# Nanobody variants against a DUF4376 domain-containing protein

Target, a DUF4376 domain-containing protein: MKYFIDKNDNNQIYAYEDEVSDEQIKTGLTPISEEEFNSLINPPKSEEELLNEAKELKINEINTKKENILNGGFSFKGKIYQSSNEDQLRINGAVTNALVNPNLIPYIDWIALDNSTTRFSVDEFKLFASSMAYFVQETIFKASALKEKARNAQSKEELDLIVWESEK

Starting nanobody, numbered sequentially along the chain: QLQLVESGGGLVQPGGSLRLSCEASGFPFIVFILGWYRQAPGKQRELVAFIEGDDWAKYADSVKGRFTISRDNAKNTVYLQMNSLRPEDTAIYYCAARPPGVGYDDSYWGKGTPVTVSS

This is the structural model for those sequences.
């Protein structure tokens, strides 16, 4: 490949196969190296571009951590219970059934992550469902706050200080 | 505004008793995990006891059988009954509250109440 720049036409760049004769090449072009050609078609990123890429990586890291926490189960009175979106829907459905049929539901059996069964009273199951809801809310709000810090960061050093676990 | 106000600390002889109180406001009291932590001079803050829901409690091994955590939901108050006090129980005692699923680092803290056990 032969590489050229037209300094008289907005620095337009040209590439010709080595078999192309000089008569077939546009006149008034300046030869450039392959290295120069590659730098023109793929310029180095600015400091601002590098910072924005680092922000996106940090935000993606925070979102992944949030999803892992939301799907990792939640603790209630010494047991861990499944907490996926599907599990949250099943908990809400059980609460709704107990509220709609208050005299027909004496207890609610629920399987913990360790496959043990917990027998809840209706009142305790309402507390269980409320605890799940606060777990979800606090996880989402923490992720939102950390992402806002990432968006407002002025350097990579500031981004590196943003961690899910608070400093002591 | 979330508030935790401790009271009941003081000076007591070894073998004596104290009852700490923490009045809470500004959050759904029954849903939050309530606890007592303590910090002696030059040491890290350590768990004493916590309570989840009406009656589910956990204790540090060093205080089991001597201390009892309880709550009064009508008064939004958590208590620590401290019996058979020892000089090594000397510390500043902090009330703490956290929502479910939130770690110790994100707890809300009171200002603390000093307890001194000395002859």
């Amino acid at each position: 490949m032969k590489y050229f720049i037209d300094k008289n036409d907005n620095n337009q760049i040209y590439a010709y196969e080595d078999e192309v004769s000089d008569e077939q090449i546009k006149t008034g072009l300046t030869p450039i190296s392959e290295e120069e050609f590659n730098s023109l078609i793929n310029p180095p990123k600015s400091e601002e571009e590098l910072l924005n890429e680092a922000k996106e990586l940090k935000i993606n890291e925070i979102n992944t951590k949030k999803e892992n926490i939301l799907n990792g189960g939640f603790s209630f009175k010494g047991k861990i219970y499944q907490s996926s979106n599907e599990d949250q829907l099943r908990i809400n459905g059980a609460v709704t059934n107990a509220l709609v049929n208050p005299n027909l539901i004496p207890y609610i059996d629920w399987i913990a992550l360790d496959n043990s069964t917990t027998r809840f009273s209706v009142d305790e199951f309402k507390l269980f469902a409320s605890s799940m809801a606060y777990f979800v809310q606090e996880t989402i709000f923490k992720a939102s706050a950390l992402k806002e810090k990432a968006r407002n960061a002025q350097s990579k050093e500031e981004l590196d200080l943003i961690v899910w676990e608070s400093e002591k | 505004q979330l508030q935790l106000v401790e009271s009941g600390g003081g000076l007591v002889q070894p073998g004596g008793s104290l009852r700490l109180s923490c009045e809470a406001s500004g959050f759904p009291f029954i849903v939050f995990i309530l606890g007592w932590y303590r910090q002696a001079p030059g040491k890290q803050r350590e768990l004493v006891a916590f309570i989840e829901g009406d009656d589910w409690a956990k204790y540090a091994d060093s205080v089991k059988g001597r201390f009892t955590i309880s709550r009064d939901n009508a008064k939004n108050t958590v208590y620590l009954q401290m019996n058979s006090l020892r000089p090594e129980d000397t510390a500043i005692y902090y009330c703490a509250a956290r929502p479910p699923g939130v770690g110790y680092d994100d707890s809300y803290w009171g200002k603390g109440t000093p307890v001194t056990v000395s002859s």

All structures and binding outcomes described here were predicted by computation, and none was measured in a laboratory.

## Round 1: F32→M

The binder's F32, in CDR1, rested against target Y134. Set against the starting design, F32→M was indistinguishable in predicted binding, so F32 stayed. Methionine only grazed Y134, which suggested that this aromatic contact contributed little.

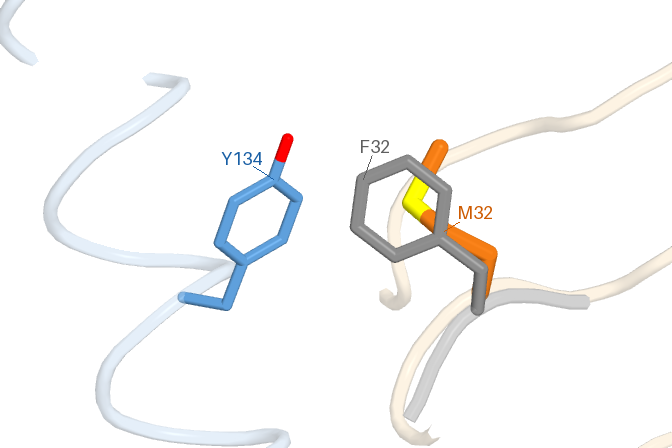
F32→M beside target Y134, with the old side chain gray, the new one orange and the target in blue. Throughout, dashed lines are the polar contacts of just the one model drawn; the text goes by what most predictions agree on, which may be fewer bonds.

## Round 2: I30→V

I30 in CDR1 made only glancing contact with target L127. Given I30→V, the model expected unaltered binding, and the mutation was left out. Valine brushed L127 just as lightly, so the extra carbon of isoleucine apparently did little here.

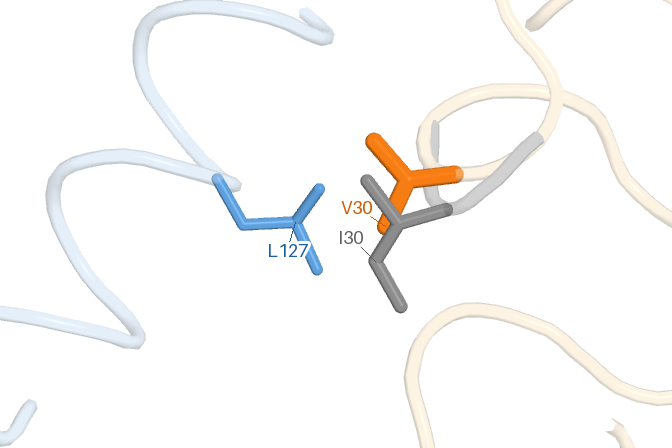
I30→V beside target L127.

## Round 3: V31→T

V31 in CDR1 lay against S130 and Y134 on a target helix. The predicted call for V31→T was reduced binding, and valine remained. The variant could not be placed reliably on the target. Threonine has nearly the shape of valine, so the likely cost was a hydroxyl where a nonpolar group was preferred.

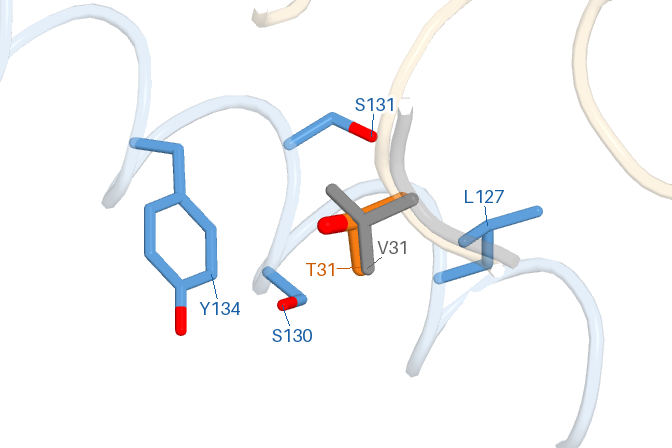
V31→T with target L127, S130, S131 and Y134.

## Round 4: W56→D

W56 in CDR2 covered K77 and G78 in a target loop. Scoring W56→D suggested much poorer binding, and it was rejected. No dependable bound structure emerged. A broad indole ring can lie across a glycine backbone and the aliphatic stem of a lysine, and a small, charged aspartate presumably could not replace that surface.

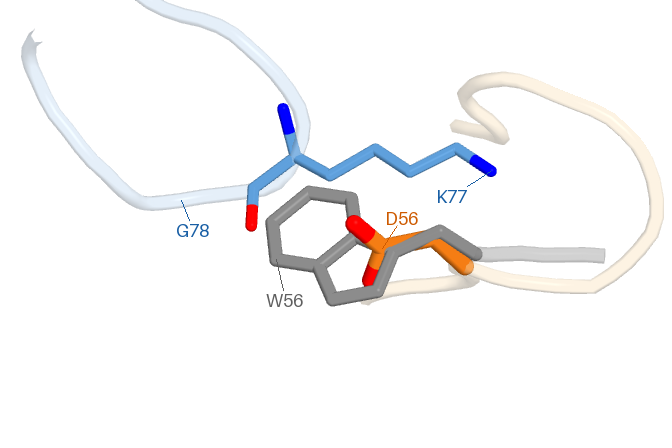
W56→D laid onto the earlier design's pose, with target K77 and G78.

## Round 5: P100→N

P100 in CDR3 sat against target S131 and Y134. Carrying P100→N, the binder was predicted to bind like the working design, which kept its proline. Asparagine touched S131 and hydrogen-bonded to it, while binder V31 picked up S131 and binder P99 reached Y134. These gains may have offset the lost contact between position 100 and the tyrosine.

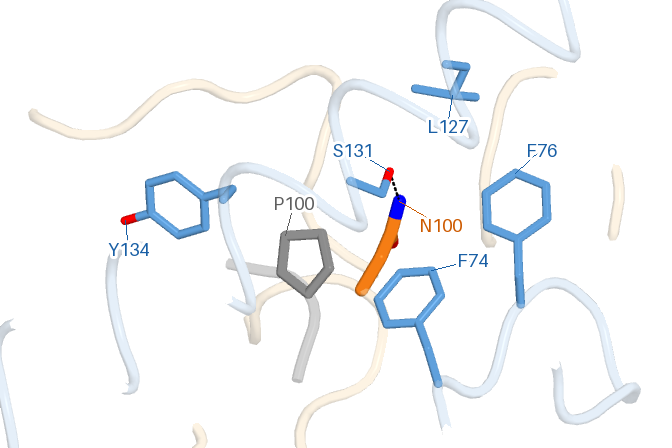
P100→N with target F74, F76, L127, S131 and Y134.

## Round 6: V31→I

This mutation lengthened binder V31, which contacted target S130 and Y134. The model indicated improved binding, and V31→I entered the working design. Isoleucine spanned target L127 and Y134, and binder P100 gained a contact with target F74. Taken with the threonine result, this suggested a hydrophobic site with room for one more carbon.

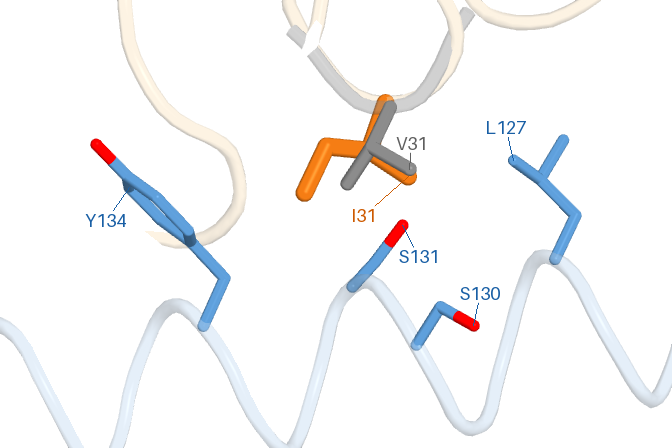
V31→I with target L127, S130, S131 and Y134.

## Round 7: P28→N

P28 in CDR1 leaned on target Y134. Compared with the working design, P28→N was inferior in predicted binding and was dropped. Asparagine scarcely reached Y134, and binder P100 lost target F74. Proline rings stack well on aromatic side chains and also stiffen loops, and either property could have mattered.

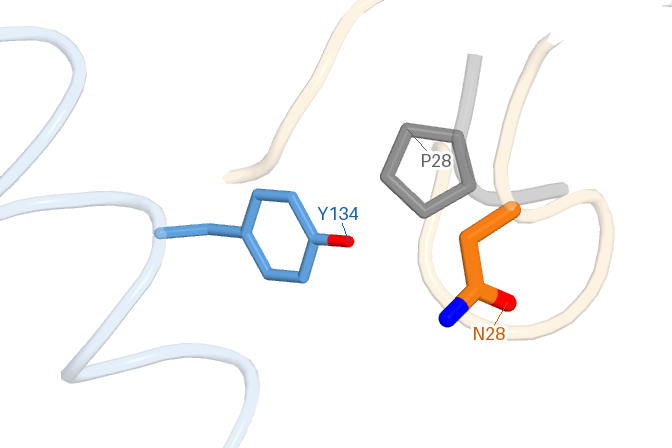
P28→N beside target Y134.

## Round 8: I30→V + D54→L

Binder I30 skimmed target L127, while D54 in CDR2 had no consistent partner. With both mutations, the model expected improved binding, and the pair was carried forward.

V30 now settled onto target L127, and L54 met target D123, E124 and L127, although binder I31 gave up its L127 contact. Leucine plausibly added hydrophobic surface while removing a negative charge near two acidic residues. Since I30→V alone had been neutral, D54→L was the likelier contributor, but it was never tested separately.

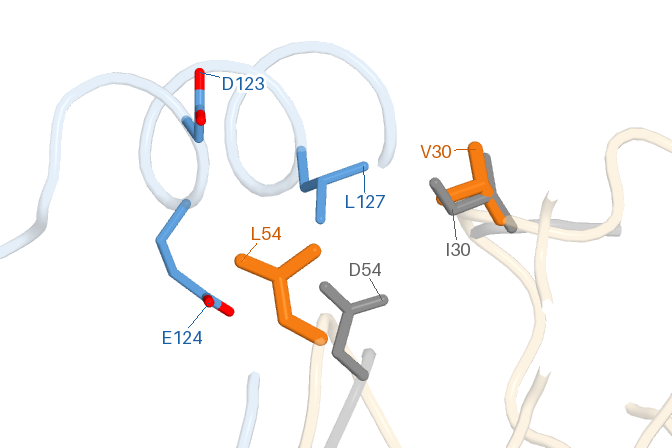
I30→V + D54→L with target D123, E124 and L127.

## Round 9: W56→D

In the updated working design, W56 still lay over target K77 and G78. The prediction for W56→D was reduced binding, so tryptophan was retained. Aspartate touched K77 and formed a salt bridge with it, but sat near the like charge of target E124. Binder E52 also lost target F76, while binder I31 regained target L127. The salt bridge apparently could not make up for the missing ring and the repulsion.

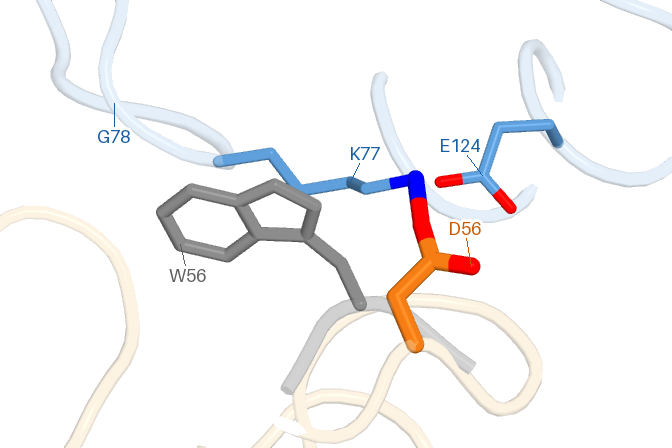
W56→D with target K77, G78 and E124.

## Round 10: P28→G + I31→Y

Both binder residues contacted target Y134, and I31 also met S130 and S131. Scoring the pair suggested far poorer binding, and neither was kept. There was no trustworthy pose to inspect. Glycine may have loosened CDR1, or tyrosine may have been too bulky for a site that suited isoleucine, but the effects could not be separated.

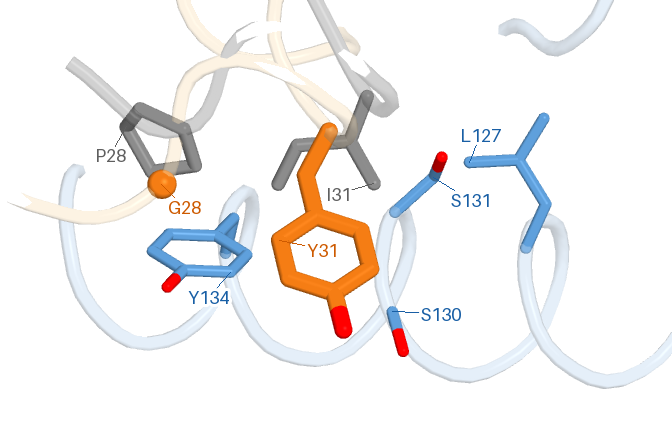
P28→G + I31→Y with target L127, S130, S131 and Y134.

## Round 11: S107→L

S107 in CDR3 had no lasting contact with the target. With S107→L, the binder was modelled as binding like the working design, so serine stayed. Leucine found no regular partner either, probably explaining the tolerance. Elsewhere, binder V102 reached target S75, and binder Y104 met target F135 and hydrogen-bonded to T139, without a net predicted benefit.

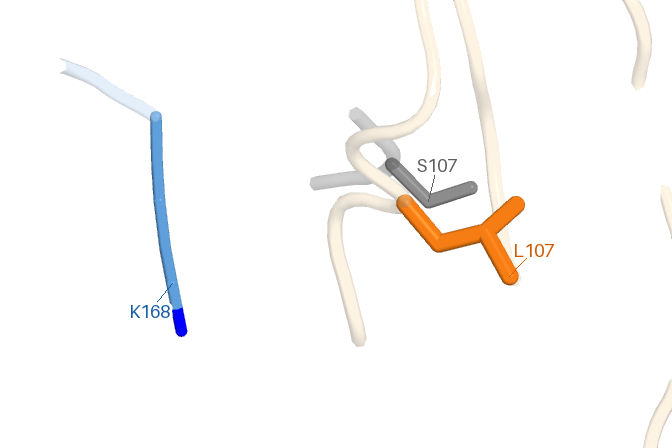
S107→L with target K168.

## Round 12: L54→K + G101→L

Binder L54 rested on target D123, E124 and L127, while G101 in CDR3 lightly brushed target F74, S75 and F135. The model returned severely impaired binding, and the pair was discarded. Its position on the target was uncertain. Lysine might have suited the nearby acids yet served L127 poorly, while leucine might not have fitted in the glycine's space. Either mutation could have been responsible.

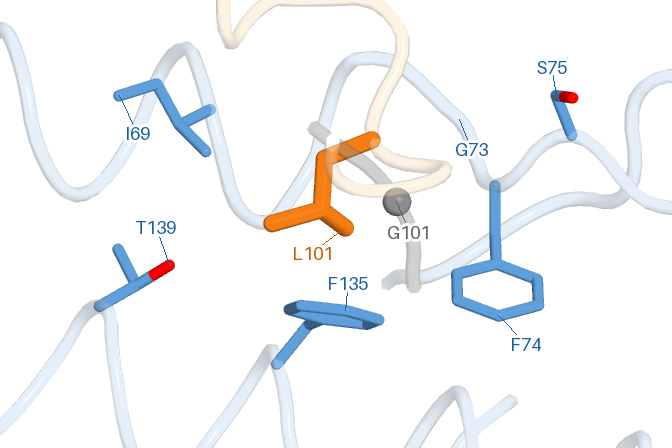
G101→L with target I69, G73, F74, S75, F135 and T139.

## Round 13: V102→R

At this stage, V102 in CDR3 made no persistent target contact. Set against the working design, V102→R was superior in predicted binding and was adopted.

The contacts did not explain this: arginine sat near the positive charge of target K142, and binder L54 lost target E124. Attraction to nearby target E138 was conceivable, but no salt bridge appeared in this variant.

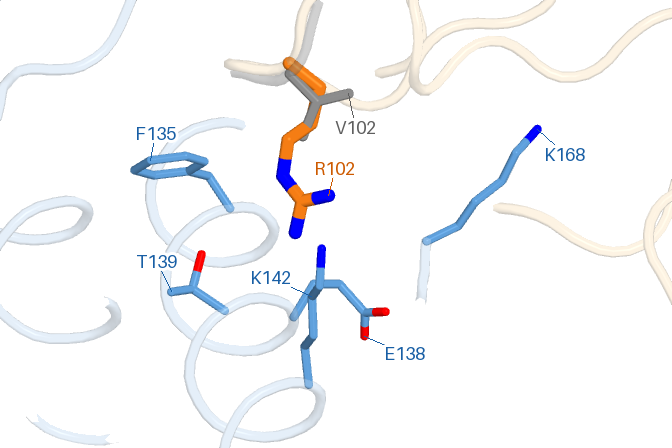
V102→R with target F135, E138, T139, K142 and K168.

## Round 14: G101→W

Binder G101 was just within reach of target F74, S75 and F135. Given G101→W, the model expected greatly diminished binding, and glycine was kept.

Tryptophan contacted target S131, Y134, F135 and E138 and hydrogen-bonded to E138, which also formed a salt bridge with binder R102. However, binder F32, E52 and P100 lost target Y134, F76 and F74, respectively. The large ring probably made its own contacts at the price of shifting the surrounding interface.

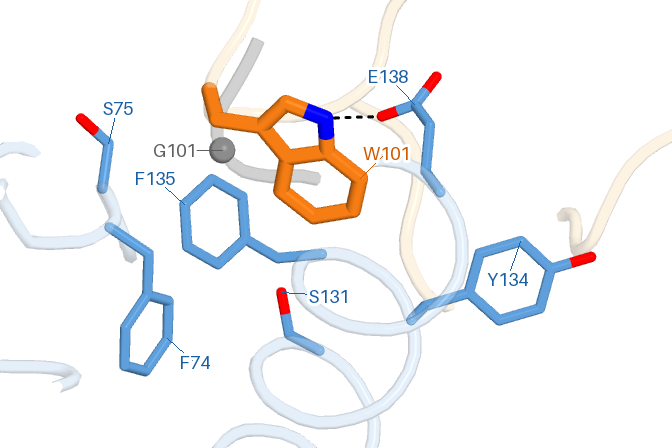
G101→W with target F74, S75, S131, Y134, F135 and E138.

## Round 15: D105→I

D105 in CDR3 had only marginal contact with target K168. The predicted call for D105→I was sharply reduced binding, so aspartate remained.

Isoleucine had no stable target partner. Binder G101 gained a backbone hydrogen bond to target S75, but binder P100 lost target F74. Target K168 also lost both its hydrogen bond to the binder's S107 backbone and its contact with Y108. Aspartate may have supported the shape of CDR3 or helped attract that lysine.

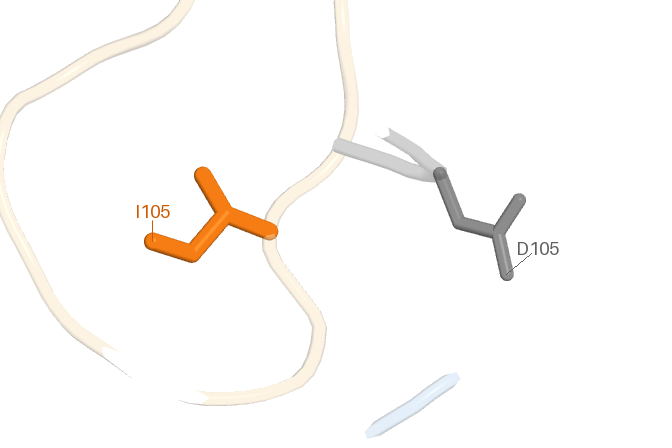
D105→I with the old binder laid onto the new pose and no target residue close enough to draw.

## The best design

The working design after round 13 ranked highest. It carried I30→V + V31→I + D54→L + V102→R, had a confidently modelled interface and was predicted to bind far better than the starting nanobody.

Its sequence: QLQLVESGGGLVQPGGSLRLSCEASGFPFVIFILGWYRQAPGKQRELVAFIEGLDWAKYADSVKGRFTISRDNAKNTVYLQMNSLRPEDTAIYYCAARPPGRGYDDSYWGKGTPVTVSS

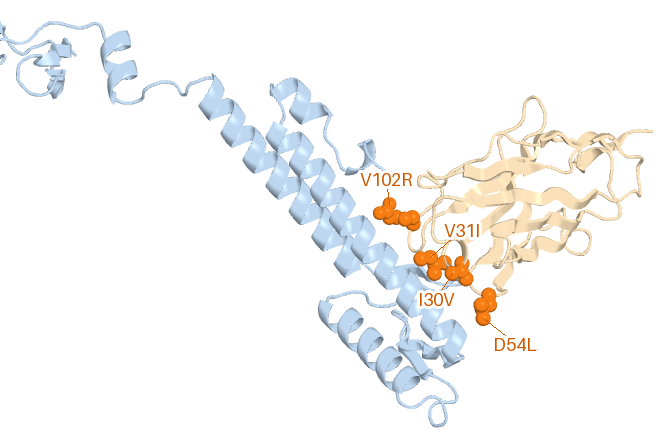
The final complex, with the target pale blue, the binder pale orange and side chains that differ from the start as orange spheres.

## What the predictions favored

The predictions favored moderately sized nonpolar side chains along the target helix bearing L127, S131 and Y134. Binder P28, I31, F32 and P100 gathered around Y134, while V30 and L54 covered L127. Proline was preferred at binder position 28 and isoleucine at 31, whereas 32 tolerated methionine and 100 tolerated asparagine.

At the target's F76 to G78 segment, they favored the broad ring of binder W56, alongside E52 and its hydrogen bond to the target's K77 backbone. In CDR3 they favored glycine at 101, arginine at 102 and aspartate at 105, although direct contacts gave little sign of those preferences.

They argued against small polar replacements at binder positions 28, 31 and 56, bulk at 101 and a hydrophobic replacement at 105. New salt bridges and hydrogen bonds did not improve predicted binding when established packing was lost with them.